Designing a nanobody against a Butyrivibrio sporulation protein

The target was a sporulation protein from Butyrivibrio, or possibly one domain of it.

Target sequence: MKEFSPIITIHGNKELYIENFKKIYELRNELVKIMTDESIVNIKGNNLYVEYMNDSDIKIIGNLSEVKLSEV

Starting design, a nanobody of 126 residues: QVQLQESGGGLVQAGGSLRLSCAASGNISSFVWMGWYRQAPGKERELVASIDYGGGTYYADSVKGRFTISRDNAKNTVYLQMNSLKPEDTAVYYCAAVQLRRLSSRSPRYELDEYWGQGTQVTVSS

The site comprised two stretches of strand and adjoining loop, target F21 to N29 and L48 to D55, together with I61. The nanobody met it with its three variable loops, CDR1, CDR2 and CDR3, and several framework residues. Numbering runs sequentially along each chain and follows no antibody scheme. All structures and binding outcomes here come from computation, not measurement. Each mutant was made from, and compared with, the working design, the best found up to that point.

W33T/E114I sent computed binding sharply down. W33 in CDR1 had lain across target I24 to L27 and hydrogen-bonded to the Y25 backbone, while E114 in CDR3 had formed a salt bridge with target R28 and hydrogen bonds with N29. The mutant could not be placed reliably on the target. Threonine lacks the broad ring and isoleucine the charge, so either loss could have been responsible.

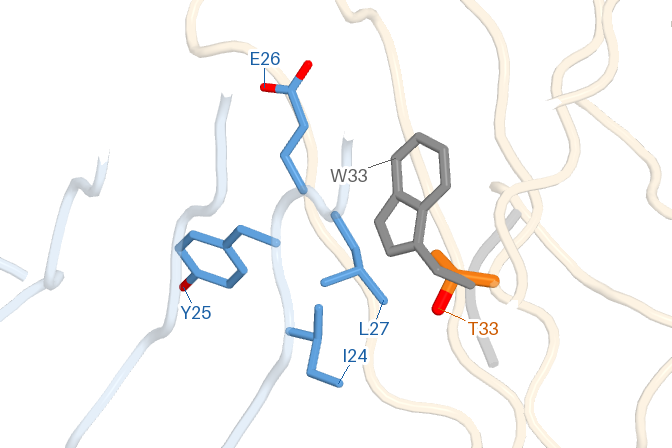
W33T overlaid on the earlier pose beside target I24 to L27, with the old side chain gray, the new one orange and target residues blue. Dashes in these pictures mark polar contacts in a single prediction; some don't hold up in repeat predictions, and the text doesn't count them.

D52N ranked far lower. In CDR2, D52 had hydrogen-bonded to the backbone of target I24, whereas asparagine only grazed K23 and I24. The two side chains are almost the same size, which suggested that this spot needed the carboxylate, a strong acceptor for a backbone NH.

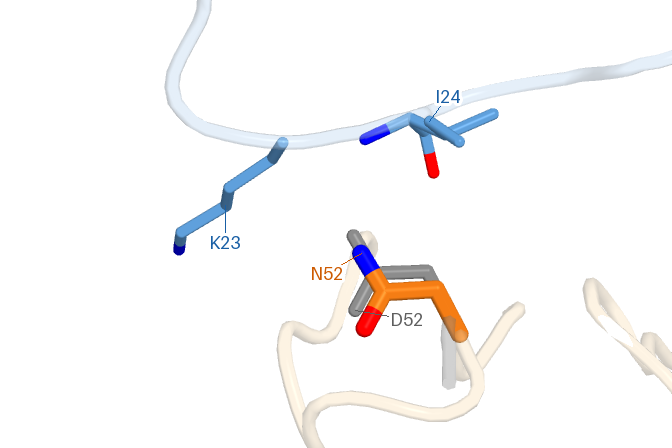
D52N beside target K23 and I24.

Y58R/E114S was predicted to be very harmful. Y58 in CDR2 had rested against target Y25, and serine was too short and uncharged to reproduce the salt bridge from E114 to target R28. No dependable pose emerged, and the two effects could not be separated.

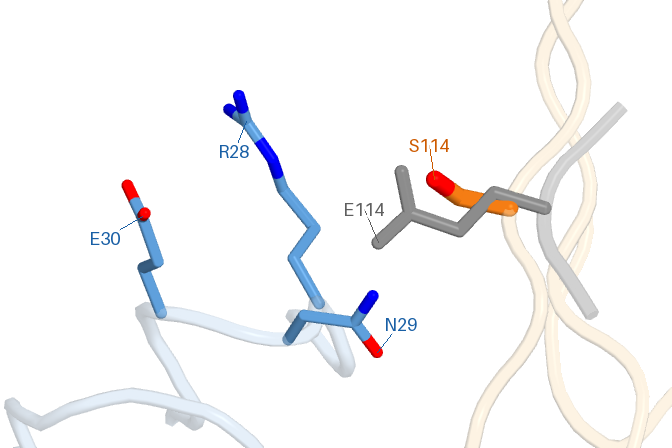
E114S beside target R28, N29 and E30.

With R109N, computed binding went down. This CDR3 arginine had lain against target Y49 and I61, but asparagine reached only I61. A short polar side chain probably offered too little hydrocarbon surface for the patch.

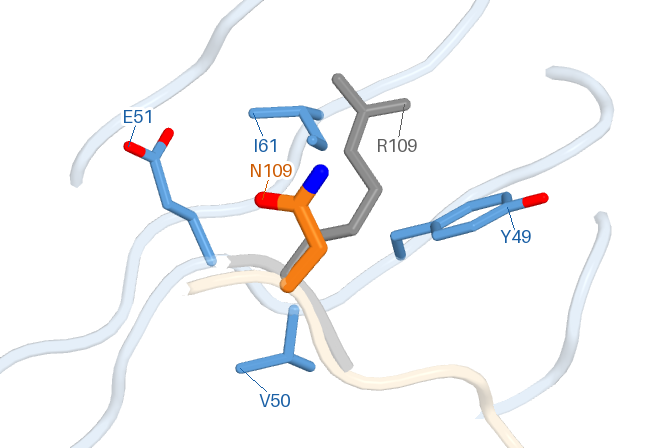
R109N beside target Y49, V50, E51 and I61.

Y110M ranked higher and became the working design. Both residues at this CDR3 position touched target V50 and shared a backbone-to-backbone hydrogen bond with it. Flexible methionine may have fitted better against the valine, but the unchanged contacts did not explain the gain.

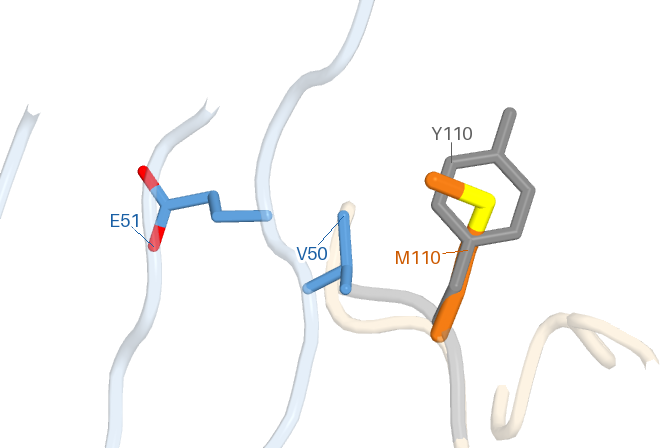
Y110M beside target V50 and E51.

Y58I/P108I lowered computed binding. I58 kept the contact with target Y25 and added K23 and M35, and framework L47 also reached Y25. In CDR3, I108 touched target E51 as proline had. More contacts thus brought no benefit, perhaps because the tyrosine ring or the rigidity of proline was missed.

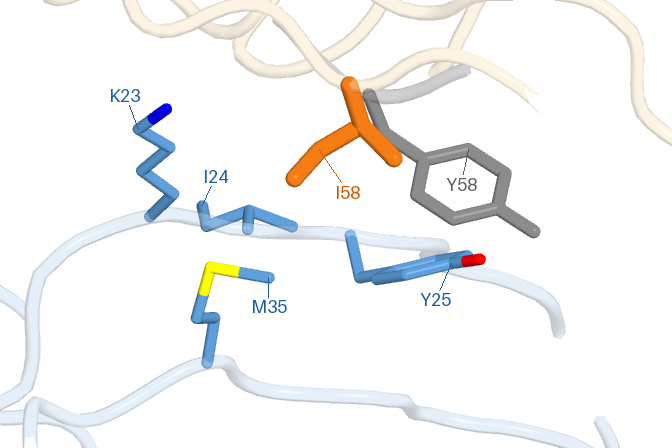
Y58I beside target K23, I24, Y25 and M35.

R109F was predicted to be harmful. Phenylalanine retained target Y49 and I61 and also touched E51, while binder P108 lost its own contact with E51. The rigid ring may have crowded its neighbor and brought nonpolar surface up against an acid.

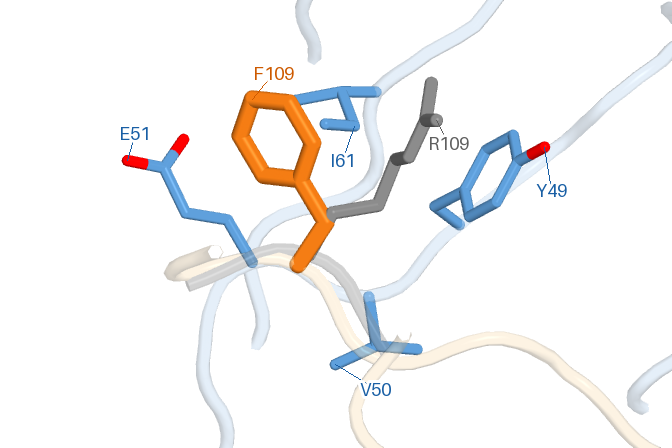
R109F beside target Y49, V50, E51 and I61.

S50V/V98I ranked much lower. S50 in CDR2 had hydrogen-bonded to the backbone of target Y25, which a valine side chain cannot do, and V98 in CDR3 had touched target L27. Both new side chains made only marginal contact. The nanobody shifted, and although its L112 reached target Y49, its W33 lost Y25 and its V32 lost M53. The missing hydroxyl or the added bulk could have caused the move.

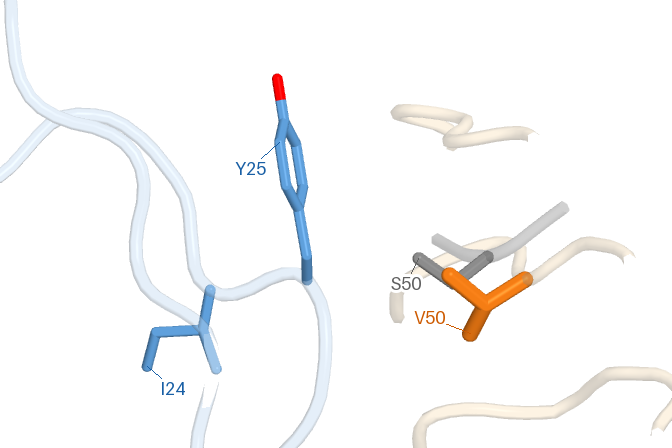
S50V beside target I24 and Y25.

Computed binding fell steeply with Y58W/E114D. Tryptophan still met target Y25, and aspartate kept the salt bridge to R28, but the shorter acid lost the hydrogen bonds to N29. Binder W33 also left target L27, and framework W116 left R28. Reach may have mattered as well as charge at position 114, though the larger ring at 58 could have contributed.

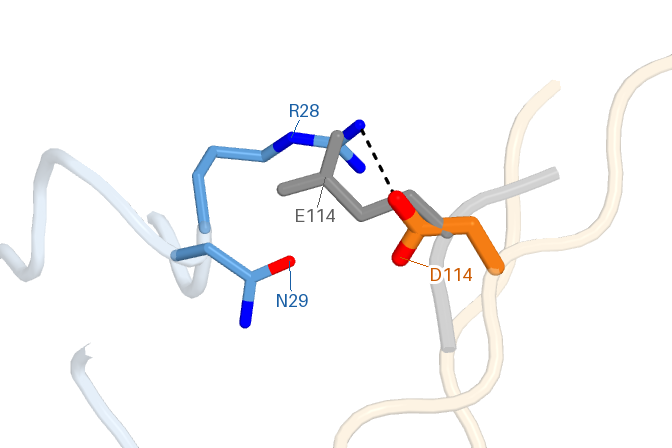
E114D beside target R28 and N29.

L112F was predicted to be strongly harmful. Leucine in CDR3 had touched target L27, R28 and N29, and phenylalanine extended this to target V32, L48 and V50. Meanwhile binder V32 and Y53 both lost target M53, and E114 lost a hydrogen bond to N29. The ring apparently took up room at the expense of the wider interface.

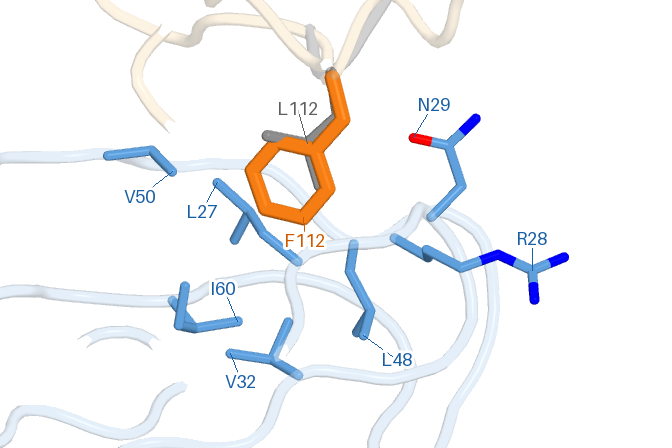
L112F among target L27, R28, N29, V32, L48, V50 and I60.

D52S/Y58F ranked far below the working design. Serine lost the hydrogen bond to the target I24 backbone, while phenylalanine stayed against Y25. Binder Y53 lost its hold on target M53 and N54, and E114 lost a hydrogen bond to N29, despite new nonpolar contacts with target L27 and V50. This agreed with D52N, although Y58F was not tested alone.

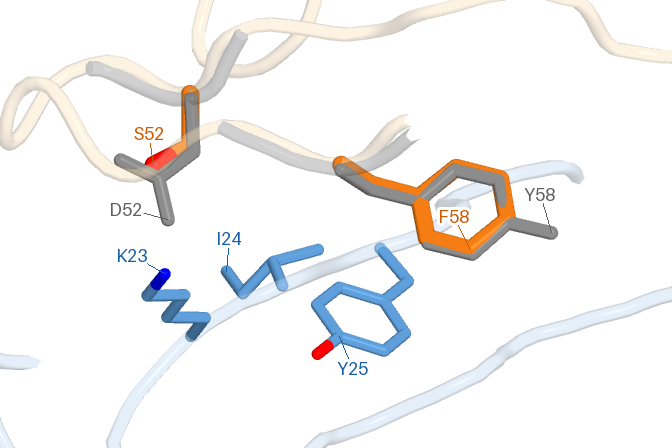
D52S and Y58F beside target K23, I24 and Y25.

Y53F/L103V raised computed binding, and both replacements entered the working design. In CDR2, F53 stayed against target I24 and M53, gave up the hydrogen bond to the N54 backbone and touched D55. Position 103 in CDR3 had no lasting target contact before or after. The hydroxyl seemed dispensable, but the contacts did not reveal which replacement helped.

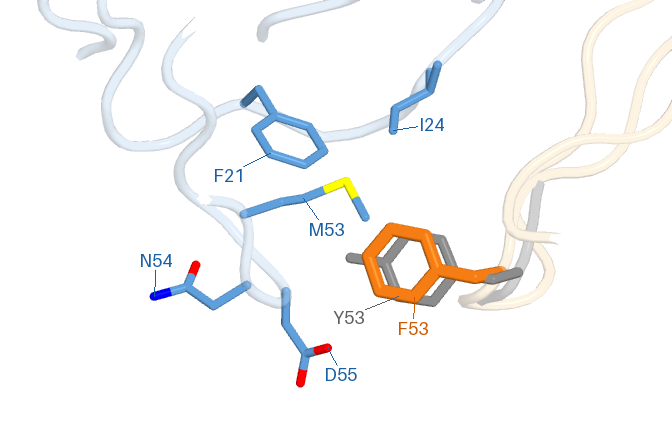
Y53F beside target F21, I24, M53, N54 and D55.

G54K/L112I was predicted to be helpful, and the pair was carried forward. Glycine in CDR2 had made no steady contact, whereas lysine lay against target D55 and hydrogen-bonded to the backbones of K22 and D55. I112 kept target L27 and R28 and exchanged N29 for L48, Y49 and V50, spanning both stretches of the site with less bulk than phenylalanine. Either the new polar link or the better-placed aliphatic side chain could have supplied the gain.

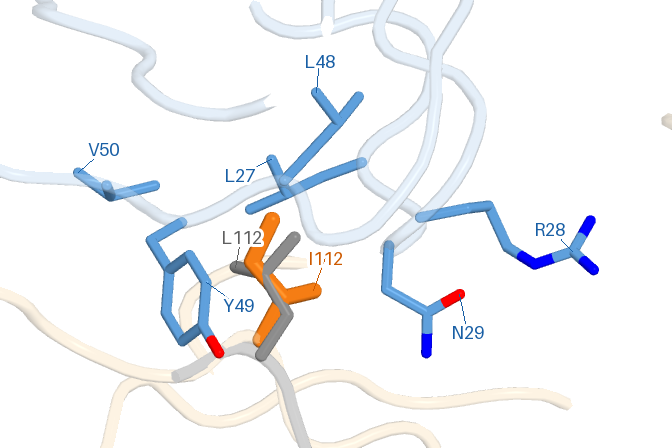
L112I among target L27, R28, N29, L48, Y49 and V50.

S50V/D52N drove computed binding far down. The hydrogen bonds to the backbones of target Y25 and I24 both vanished and the pose shifted, leaving V50 of the binder against target L27 and M53, and N52 against M53. Binder W33 lost target I24 and its hydrogen bond to Y25. S50 and D52 had probably held the nanobody in register along this strand.

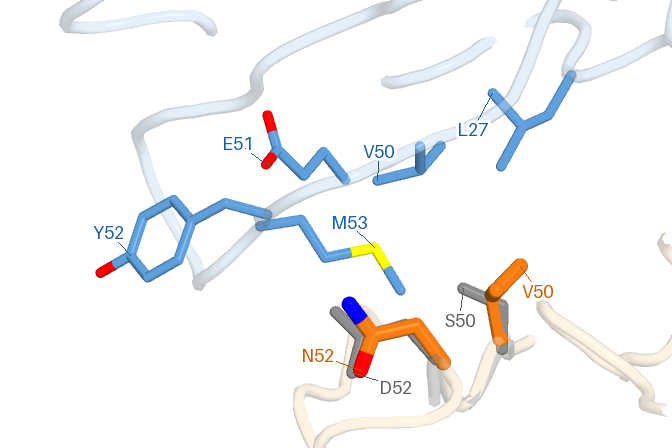
D52N and S50V near target L27 and V50 to M53, with the old binder overlaid on the new pose.

E111F/I112Q ranked lower. E111 in CDR3 had touched target Y49, but phenylalanine found no stable partner. Glutamine kept Y49 and hydrogen-bonded to the backbones of target L48 and V50, yet lost L27 and R28. Binder P108 and R109 also lost their contacts, although F53 gained target F21. The new hydrogen bonds may have been a poor exchange for nonpolar packing, but neither replacement was isolated.

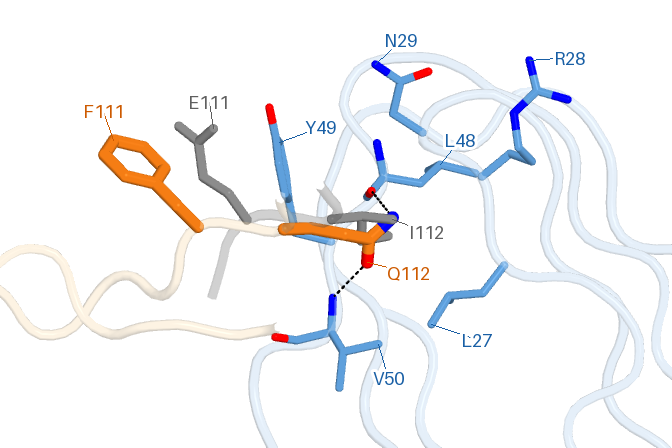
I112Q and E111F near target L27 to N29 and L48 to V50.

R106S left computed binding about the same and was not kept. Neither side chain at this CDR3 position consistently touched the target, which probably explained the indifference.

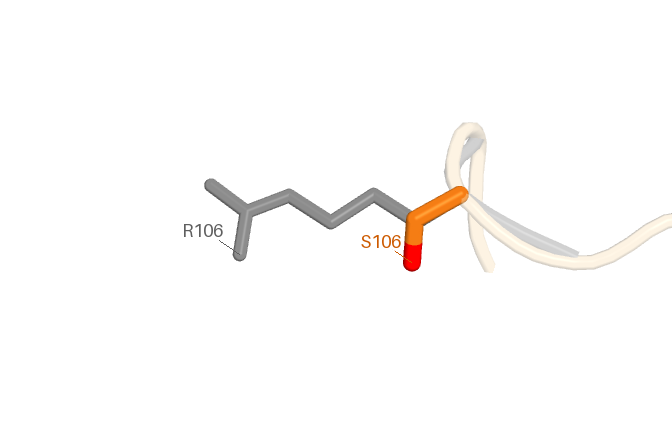
R106S, with no target residue close enough to be drawn.

F53Y was predicted to be harmless, and the working design retained phenylalanine. Tyrosine kept target I24 and M53 and hydrogen-bonded to D55 and the N54 backbone, while binder T57 lost a backbone hydrogen bond to target K23. In this setting either ring served, so the earlier gain from Y53F/L103V could not simply be credited to removing the hydroxyl.

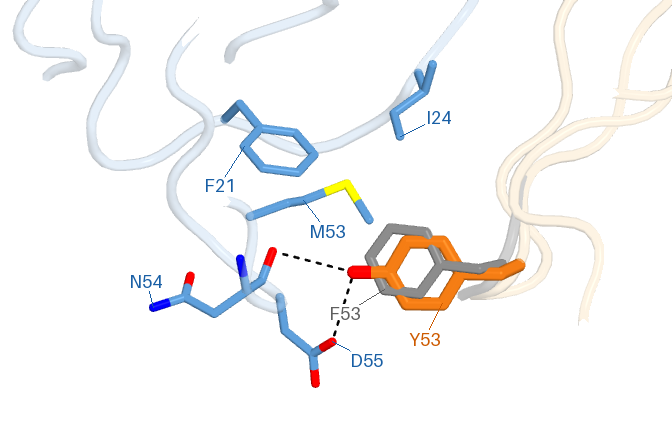
F53Y beside target F21, I24, M53, N54 and D55.

E111R ranked about level with the working design and was not adopted. Arginine touched target Y49 as glutamate had, suggesting that the long stalk mattered more than the sign of the charge. Binder V103 gained contact with Y49 and R109 formed a salt bridge with target E51, without a clear predicted benefit.

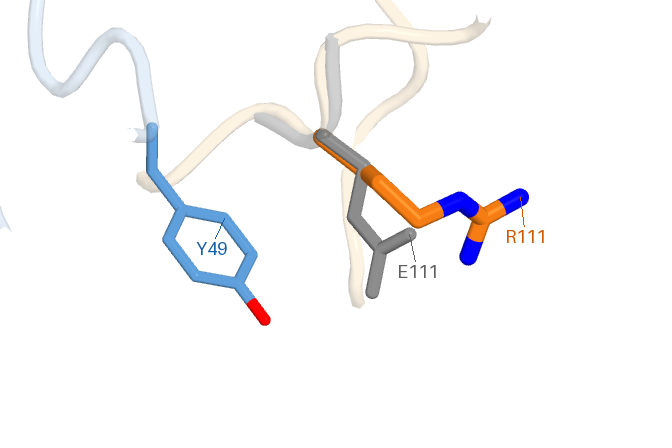
E111R beside target Y49.

P108D/R109I made little difference to computed binding and was also set aside. Aspartate only brushed target V50 and E51, while isoleucine preserved the contacts with Y49 and I61. Binder V103 gained target Y49, and W33 lost L27. Read with R109N and R109F, this suggested that position 109 needed aliphatic surface more than charge, although the paired replacements might have offset each other.

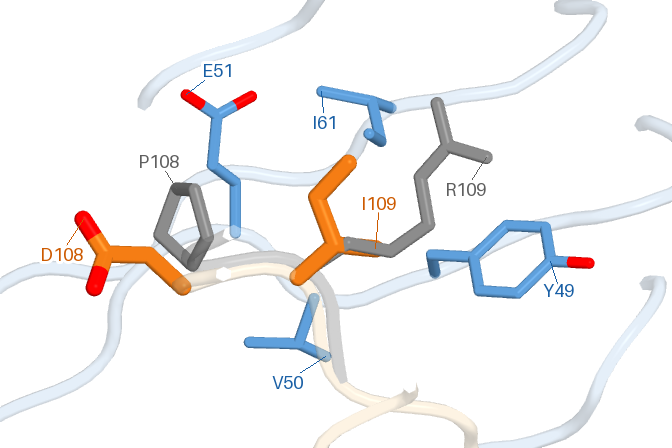
R109I and P108D beside target Y49, V50, E51 and I61.

The best design overall carried Y53F/G54K/L103V/Y110M/L112I. It ranked far higher than the starting design, and its interface was predicted with confidence.

Final design: QVQLQESGGGLVQAGGSLRLSCAASGNISSFVWMGWYRQAPGKERELVASIDFKGGTYYADSVKGRFTISRDNAKNTVYLQMNSLKPEDTAVYYCAAVQLRRVSSRSPRMEIDEYWGQGTQVTVSS

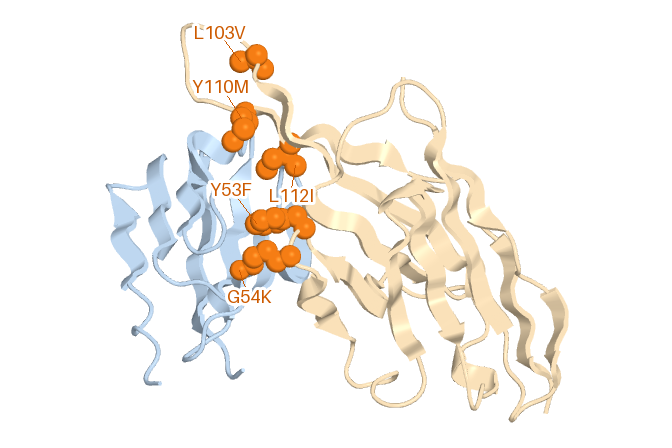
The whole final complex, with the target pale blue, the binder pale orange and side chains that differ from the start as orange spheres.

Along target I24 to L27, the predictions favored a binder with the broad ring of W33 and the backbone-binding side chains of S50 and D52, with Y58 beside Y25. Target R28 and N29 were best served by a full-length glutamate at binder 114, supported at R28 by framework Y37 and W116. Of these preferences, only that for D52 rested on a single replacement. Near target M53 to D55, the predictions favored phenylalanine or tyrosine at binder 53, with lysine at 54 in the best design.

Around target L48 to V50 and I61, the favored CDR3 had methionine at 110 with its backbone paired to V50, arginine or possibly isoleucine at 109, and a medium aliphatic side chain at 112. Position 111 accepted a long side chain of either charge, and 106 tolerated serine. The predictions argued against phenylalanine at 109 or 112, a short polar residue at 109, and any added contact that cost the hydrogen bonds to target I24, Y25 and N29.